A tryptophan on one of the target's helices was the most distinctive residue of this site, which also included prolines, leucines and several acidic side chains. The target was a MarR family winged helix-turn-helix transcriptional regulator from Alloalcanivorax xenomutans, possibly a single domain of it.

Target sequence: MRELIQAVRTANHVFSQLFAEAVEPLGLPVSQAEVLLLLHEKGPLTTTALSKLTLVRPGNLTRIVDKLVSEDFLERRASHEDLRRANILLTTKGQDAAHQIQGLQQPILDWGRTVVGEQDLRRATDVLRRLAEHRGAR

Starting design, a 78-residue minibinder: GEEESEEERERRRSRREFYIALLQKLVELAARGEITEDEARREIESHSSRLSSSSENFAERIVSAILRAARERERERQ

Co-folded model of the target and the binder:
């Protein structure tokens, strides 16, 4: 188990560093790029849903979203019932940036698939999901 | 900071789109074994006026990593 935890930390560091290098030409902080990419993949999300998927503290996430809104990458579609339940959406500018981020990330994914066979990829993903889900079961 | 003109923003966007297309092409060729490290480096260098130094470095590194991984898998099969 200890070796698995260390391997996860090392792999996360490698992928995080590669992503930062890949998206550098966009001139966006990594945290902003990750939010744009996630909304591109999942569609509109509330701040609560986005926080769960990013594992970013709600206060920090609000700051990131506010910045992206101010730069016209995102917009909020307020709920008449509860502003805290407003959906966060990509604008056209945000969709274009997310497309570019996706294109810049793809070589990292292609490298990973060359290193790791398809069956091992599925097994590792299943194991890590079970560990994360079991921890949150309570 | 100086305010960036619309023409300057469009040039930066065009350079990013060019870089993404070039990167995707080289990665595809590397994954198929249809390009060498030297050929990829020459291709990247031939466009250096349209690329930043960090973009050139990343492109060379990721293509080399793909080629190295492909050679390692081929050795394991034999």
């Amino acid at each position: 188990m200890r070796e698995l935890i260390q391997a996860v930390r090392t792999a996360n560091h490698v992928f995080s560093q590669l992503f930062a290098e890949a998206v550098e030409p966009l001139g966006l902080p990594v945290s902003q790029a990750e939010v744009l990419l996630l909304l591109h993949e999942k569609g509109p999300l509330t701040t609560t849903a986005l926080s769960k998927l990013t594992l970013v503290r709600p206060g920090n996430l609000t700051r990131i979203v506010d910045k992206l809104v101010s730069e016209d990458f995102l917009e909020r579609r307020a709920s008449h019932e509860d502003l805290r339940r407003a959906n966060i959406l990509l604008t056209t500018k945000g969709q274009d940036a997310a497309h570019q981020i996706q294109g810049l990330q793809q070589p990292i994914l292609d490298w990973g698939r060359t290193v790791v066979g398809e069956q091992d990829l599925r097994r590792a993903t299943d194991v890590l999901r079970r560990l994360a889900e079991h921890r949150g079961a309570r | 900071g100086e305010e960036e003109s619309e023409e300057e923003r469009e040039r930066r966007r065009s350079r990013r789109e060019f870089y993404i297309a070039l990167l995707q092409k080289l990665v595809e060729l590397a994954a198929r074994g249809e390009i060498t490290e030297d050929e990829a480096r020459r291709e990247i260098e031939s466009h250096s006026s349209r690329l930043s130094s960090s973009s050139e470095n990343f492109a060379e590194r990721i293509v080399s990593a793909i080629l190295r991984a492909a050679r390692e898998r081929e050795r394991e099969r034999q």

All structures and binding effects described here were computed, and only experiments could confirm them. The binder faced the target with its first and third helices. Every mutation was made in the binder, and each trial was built on and compared with the running best, initially the starting design.

Trial 1 changed leucine 23 to valine, and predicted binding was weaker. Leu23, on the first helix, had rested against the target's Pro107, whereas the variant could not be docked with confidence. The shorter valine may have fallen short of the proline ring. Leu23 stayed.

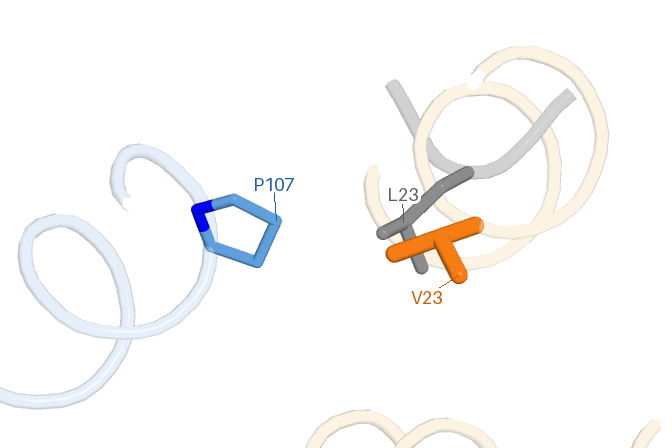
Leucine 23 to valine beside the target's Pro107, with the old side chain gray, the new one orange and target residues blue. Here and below, any dashes link polar atoms that lie close in one sampled model; the discussion ignores those that don't recur across predictions.

Trial 2 combined arginine 13 to leucine with isoleucine 20 to valine, and the predicted effect was strongly negative. On the first helix, Arg13 had formed a salt bridge with the target's Asp96, and Ile20 had lain across its Gln100, Gly103 and Leu104. No reliable complex emerged. The pair removed a charge and trimmed a hydrophobic side chain, so the cause could not be singled out, and both were discarded.

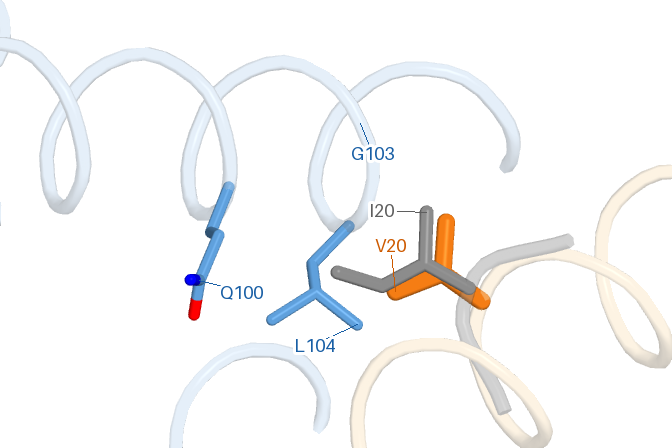
Isoleucine 20 to valine, with the target's Gln100, Gly103 and Leu104.

In trial 3, arginine 16 to valine and serine 64 to glycine were expected to hurt badly. Arg16, on the first helix, had touched the target's Leu26 and hydrogen-bonded to its Gln100; Ser64 had no lasting contact. The variant's placement was uncertain. Glycine might have loosened the third helix, but its effect could not be separated from the valine's. Neither was kept.

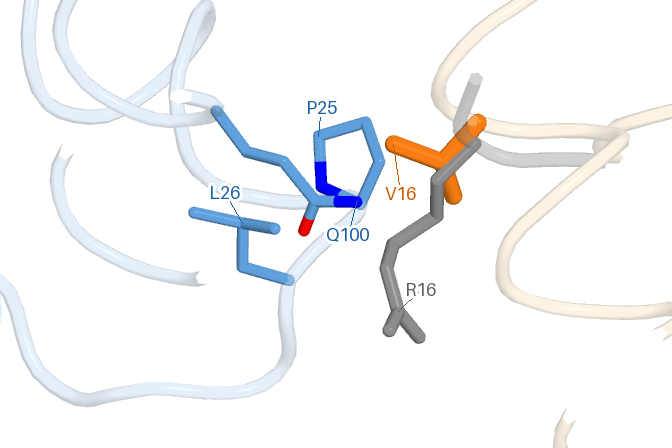
Arginine 16 to valine, overlaid on the earlier design's pose, with the target's Pro25, Leu26 and Gln100.

Trial 4, arginine 61 to valine with alanine 69 to glycine, was inferior by the score. Both lay on the third helix, where Arg61 had paired with the target's Glu21 and Ala69 had sat against its Thr114. The model gave no dependable arrangement. Losing either the salt bridge or the helix-favoring alanine could have been responsible, and the running best stood.

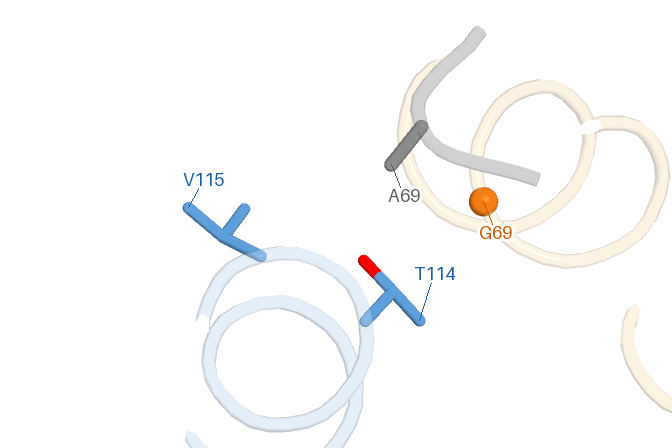
Alanine 69 to glycine, near the target's Thr114 and Val115.

Trial 5 paired arginine 16 to isoleucine with phenylalanine 58 to threonine and was predicted to be harmful. Besides removing the arginine, it took away a third-helix ring that had covered the target's Glu21, Ala22 and Ile108. The new contacts could not be trusted, but a small, polar threonine seemed unlikely to fill that space. The pair was dropped.

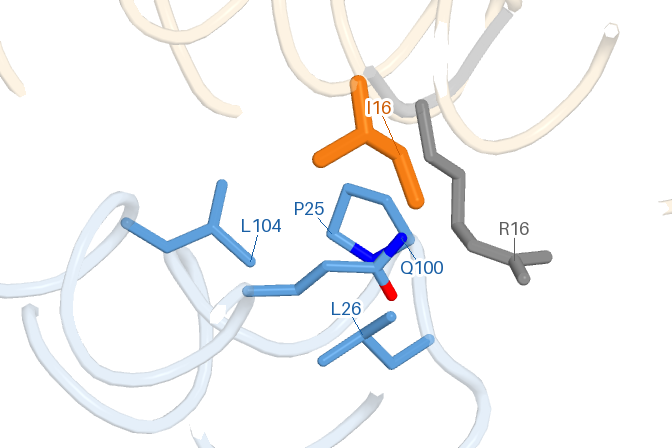
Arginine 16 to isoleucine, with the target's Pro25, Leu26, Gln100 and Leu104.

With alanine 65 to proline in trial 6, predicted binding was much weaker. Ala65 had leaned on the target's Trp111, and the variant found no convincing fit. Proline lacks the backbone hydrogen that a helix needs, so it probably distorted the third helix where it met the tryptophan. The alanine remained.

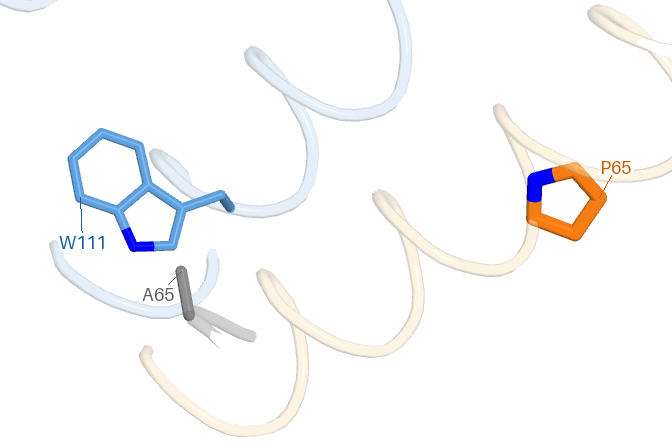
Alanine 65 to proline, overlaid on the earlier design's pose, beside the target's Trp111.

Trial 7 changed arginine 13 to histidine, which was predicted to be harmless but no help. The salt bridge gave way to faint contact with the target's Asp96 and Gln100, while the binder's Arg16 gained a hydrogen bond to the backbone of the target's Pro25. The bridge apparently contributed little, or the new bond compensated. Arg13 was retained.

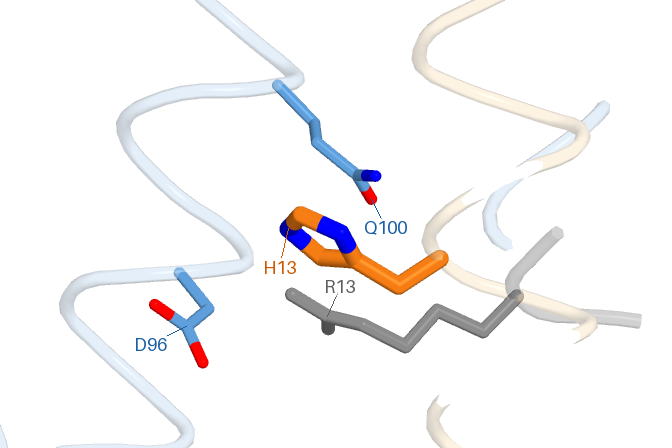
Arginine 13 to histidine, with the target's Asp96 and Gln100.

For trial 8, alanine 31 to leucine, the predicted effect was strongly positive. Ala31, farther along the first helix, had made no consistent contact, but leucine reached the target's Asp110. Its extra hydrocarbon may have extended the buried surface or steadied the binder itself. The gain came even though the binder's Arg16 lost its hydrogen bond to the target's Gln100. This became the running best.

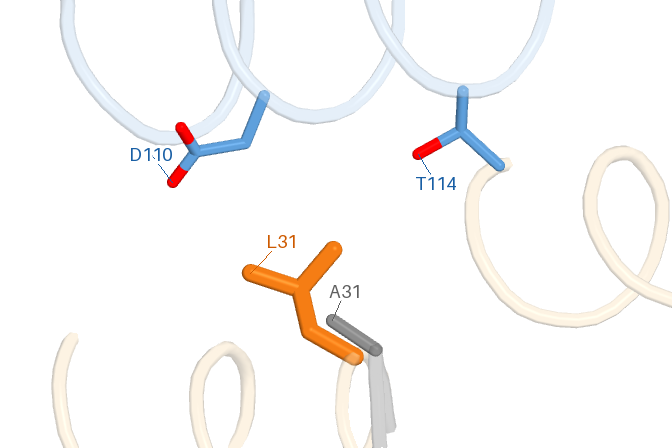
Alanine 31 to leucine, with the target's Asp110 and Thr114.

Trial 9, isoleucine 66 to glutamine, was far inferior by the score. Ile66, on the third helix, had nestled against the target's Trp111, and without it the complex could not be modelled reliably. A polar amide was probably a poor partner for the broad aromatic ring. Ile66 was kept.

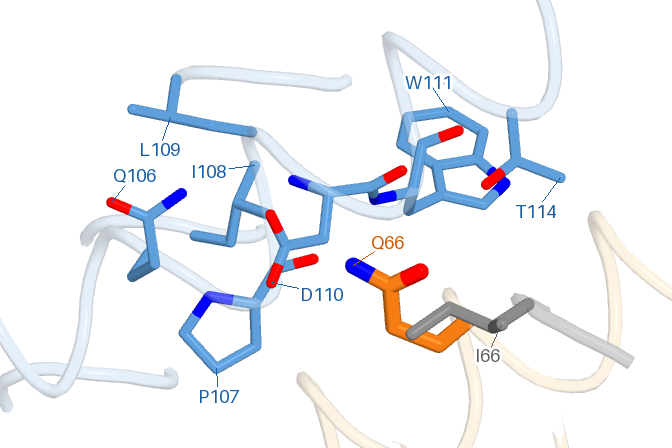
Isoleucine 66 to glutamine, overlaid on the earlier design's pose, with the target's Pro107, Trp111 and neighboring residues.

In trial 10, alanine 65 to glycine was expected to hurt. Without the methyl group, the position only grazed the target's Trp111. Like proline, glycine suits helices poorly, so lost packing and a less stable helix may both have mattered. It was not adopted.

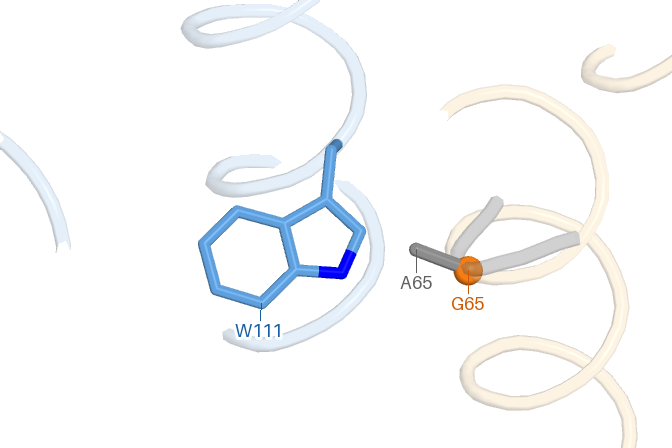
Alanine 65 to glycine, beside the target's Trp111.

Trial 11 combined serine 55 to glycine with alanine 65 to leucine, and predicted binding was stronger. Position 55, on the third helix, brushed the target's Pro25 both before and after. Leu65 kept the contact with the target's Trp111 and added its Leu18, while the binder's Tyr19 gained a hydrogen bond to the backbone of the target's Ala22. A helix-friendly side chain spanning two hydrophobic residues was the likelier explanation, though it was not tested alone. Both mutations entered the running best.

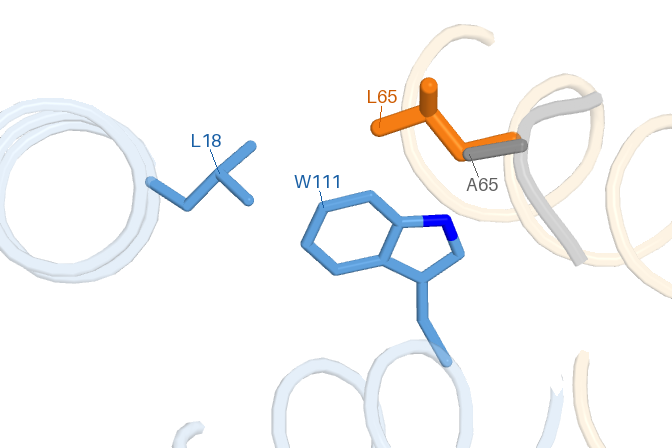
Alanine 65 to leucine, with the target's Leu18 and Trp111.

Trial 12, leucine 31 to tyrosine with alanine 69 to glycine, had a negative predicted effect. Tyr31 kept contact with the target's Asp110 and also reached its Thr114. Ala69 had met the target's Thr114 and Val115, whereas Gly69 scarcely touched the threonine. Both trials with Gly69 had fared worse, which cast suspicion on it without clearing the tyrosine. Neither was carried forward.

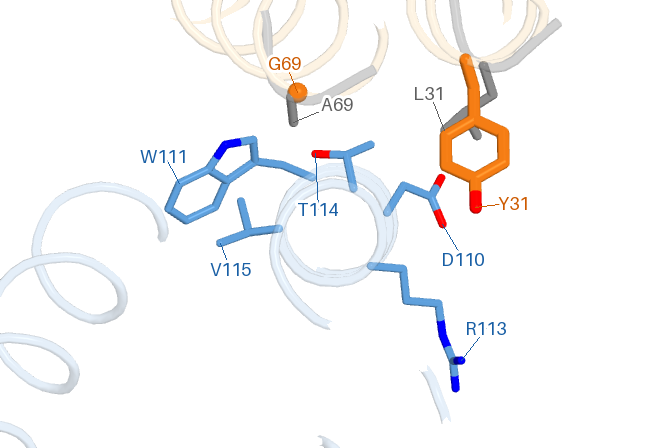
Leucine 31 to tyrosine and alanine 69 to glycine, with the target's Asp110, Trp111, Arg113, Thr114 and Val115.

In trial 13, arginine 16 to valine and tyrosine 19 to threonine were superior by the score. Arg16 had been touching only the target's Leu26; valine settled among its Pro25, Leu26, Gln100 and Leu104. Tyr19, a helical turn away, had contacted the target's Ala22, Pro25 and Leu104, while Thr19 just skimmed Leu104.

Elsewhere, the binder's Arg12 gained packing and a backbone hydrogen bond with the target's Leu26, and its Arg9 approached the like-charged target Lys93. The binder's Leu31 and Phe58 lost contact with the target's Asp110 and Leu18, respectively. Since Val16 had fared badly in trial 3, its value probably depended on context, perhaps on room left by the tyrosine or on keeping Ser64. The pair joined the running best.

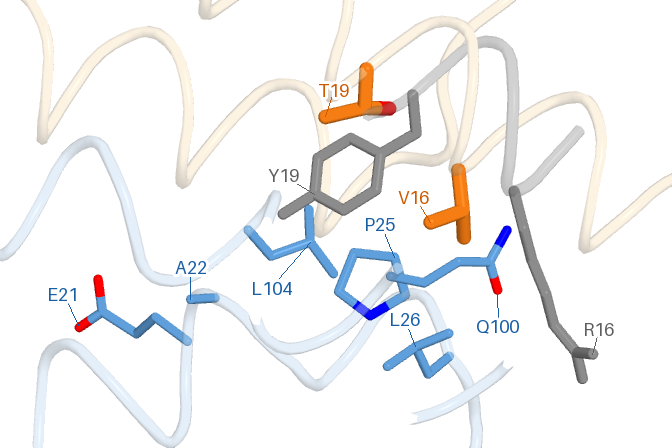
Arginine 16 to valine and tyrosine 19 to threonine, with the target's Glu21, Ala22, Pro25, Leu26, Gln100 and Leu104.

Trial 14, arginine 13 to asparagine with arginine 73 to glutamine, left predicted binding about the same. Position 13 gave up its salt bridge to the target's Asp96 and its backbone hydrogen bond to the target's Gln100. Arg73, on the third helix, had only brushed target residues Thr114 to Gly117, and Gln73 brushed Thr114 alone. The binder's Arg61 also lost some packing against the target's Glu21. Both replaced arginines seemed dispensable, but the running best was unchanged.

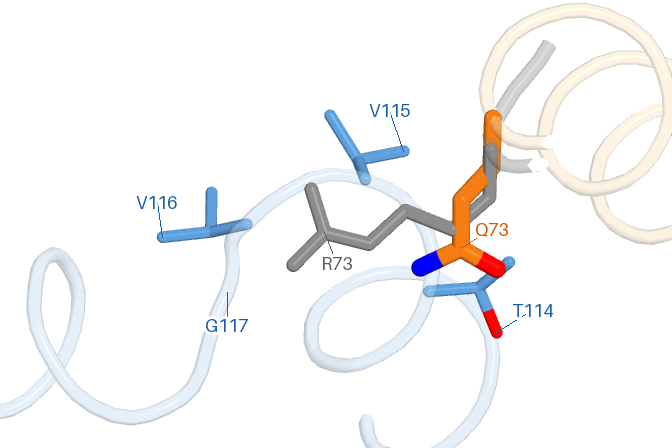
Arginine 73 to glutamine, with the target's Thr114, Val115, Val116 and Gly117.

Trial 15 made valine 16 to asparagine and phenylalanine 58 to leucine, and was predicted to be very harmful. Asn16 hydrogen-bonded to the target's Gln100 but no longer met its Leu26 or Leu104. Leu58 held only the target's Ala22, losing Glu21 and Ile108. The binder's Ile66 left the target's Pro107, while its Leu65 gained a backbone hydrogen bond to the target's Trp111. The new bonds apparently could not repay the lost packing, and both mutations were set aside.

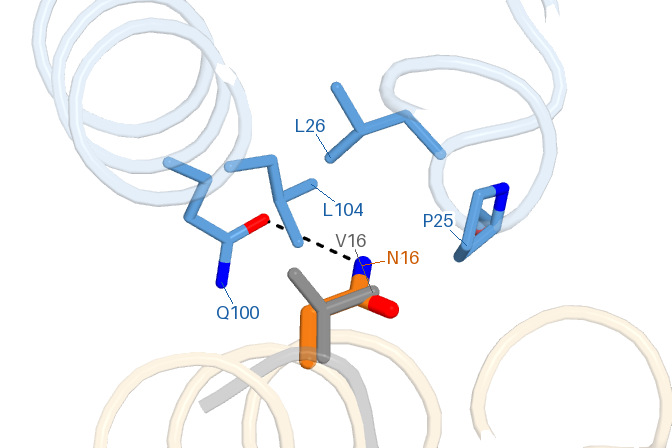
Valine 16 to asparagine, with the target's Pro25, Leu26, Gln100 and Leu104.

Trial 16, arginine 61 to asparagine with alanine 69 to tyrosine, was expected to hurt considerably. Asn61 lost the salt bridge to the target's Glu21 and the packing against its Leu18. Tyr69 added the target's Val115 to the existing Thr114 contact. Other contacts shifted: the binder's Thr19, Phe58 and Ile62 gained packing, while its Ser54 and Ile66 lost some. The missing arginine, or a bulky ring displacing the helix, could have explained the result. Neither mutation was kept.

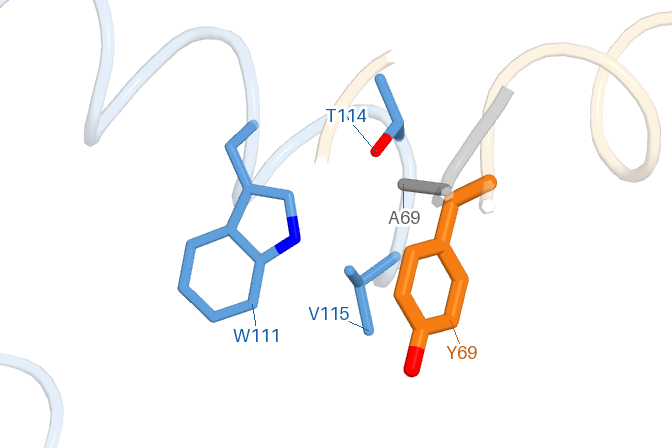
Alanine 69 to tyrosine, with the target's Trp111, Thr114 and Val115.

The best design overall came from trial 13 and carried Val16, Thr19, Leu31, Gly55 and Leu65. Its predicted binding was much stronger than that of the starting design, and its interface was modelled with confidence.

Final design: GEEESEEERERRRSRVEFTIALLQKLVELALRGEITEDEARREIESHSSRLSSSGENFAERIVSLILRAARERERERQ

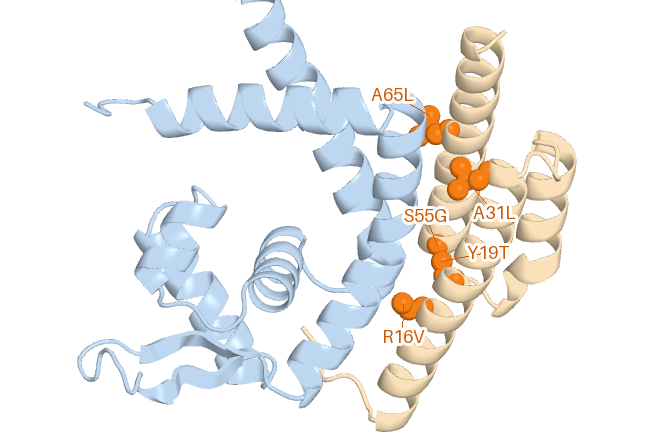
The final complex, with the target pale blue, the binder pale orange and side chains that differ from the start as orange spheres.

The predictions favored hydrophobic coverage of the target's Trp111 and Pro107, supplied by the binder's Ile66, Leu23 and Leu65, the last also reaching the target's Leu18. Leucine at binder position 31 gave the clearest single gain, although its direct contact did not persist. Paired mutations gave less certain support for the binder's Val16 alongside Thr19, and for its Ile20, over the target surface around Leu104. They likewise favored the binder's aromatic Phe58 against the target's Ala22 and Ile108, its long, positive Arg61 facing the target's Glu21, and a small alanine at binder position 69 beside the target's Thr114. Binder positions 13 and 73 tolerated other polar residues. The predictions argued against proline or glycine at binder position 65, probably glycine at 69, shortening Leu23, and trading hydrophobic packing near the tryptophan for a polar side chain.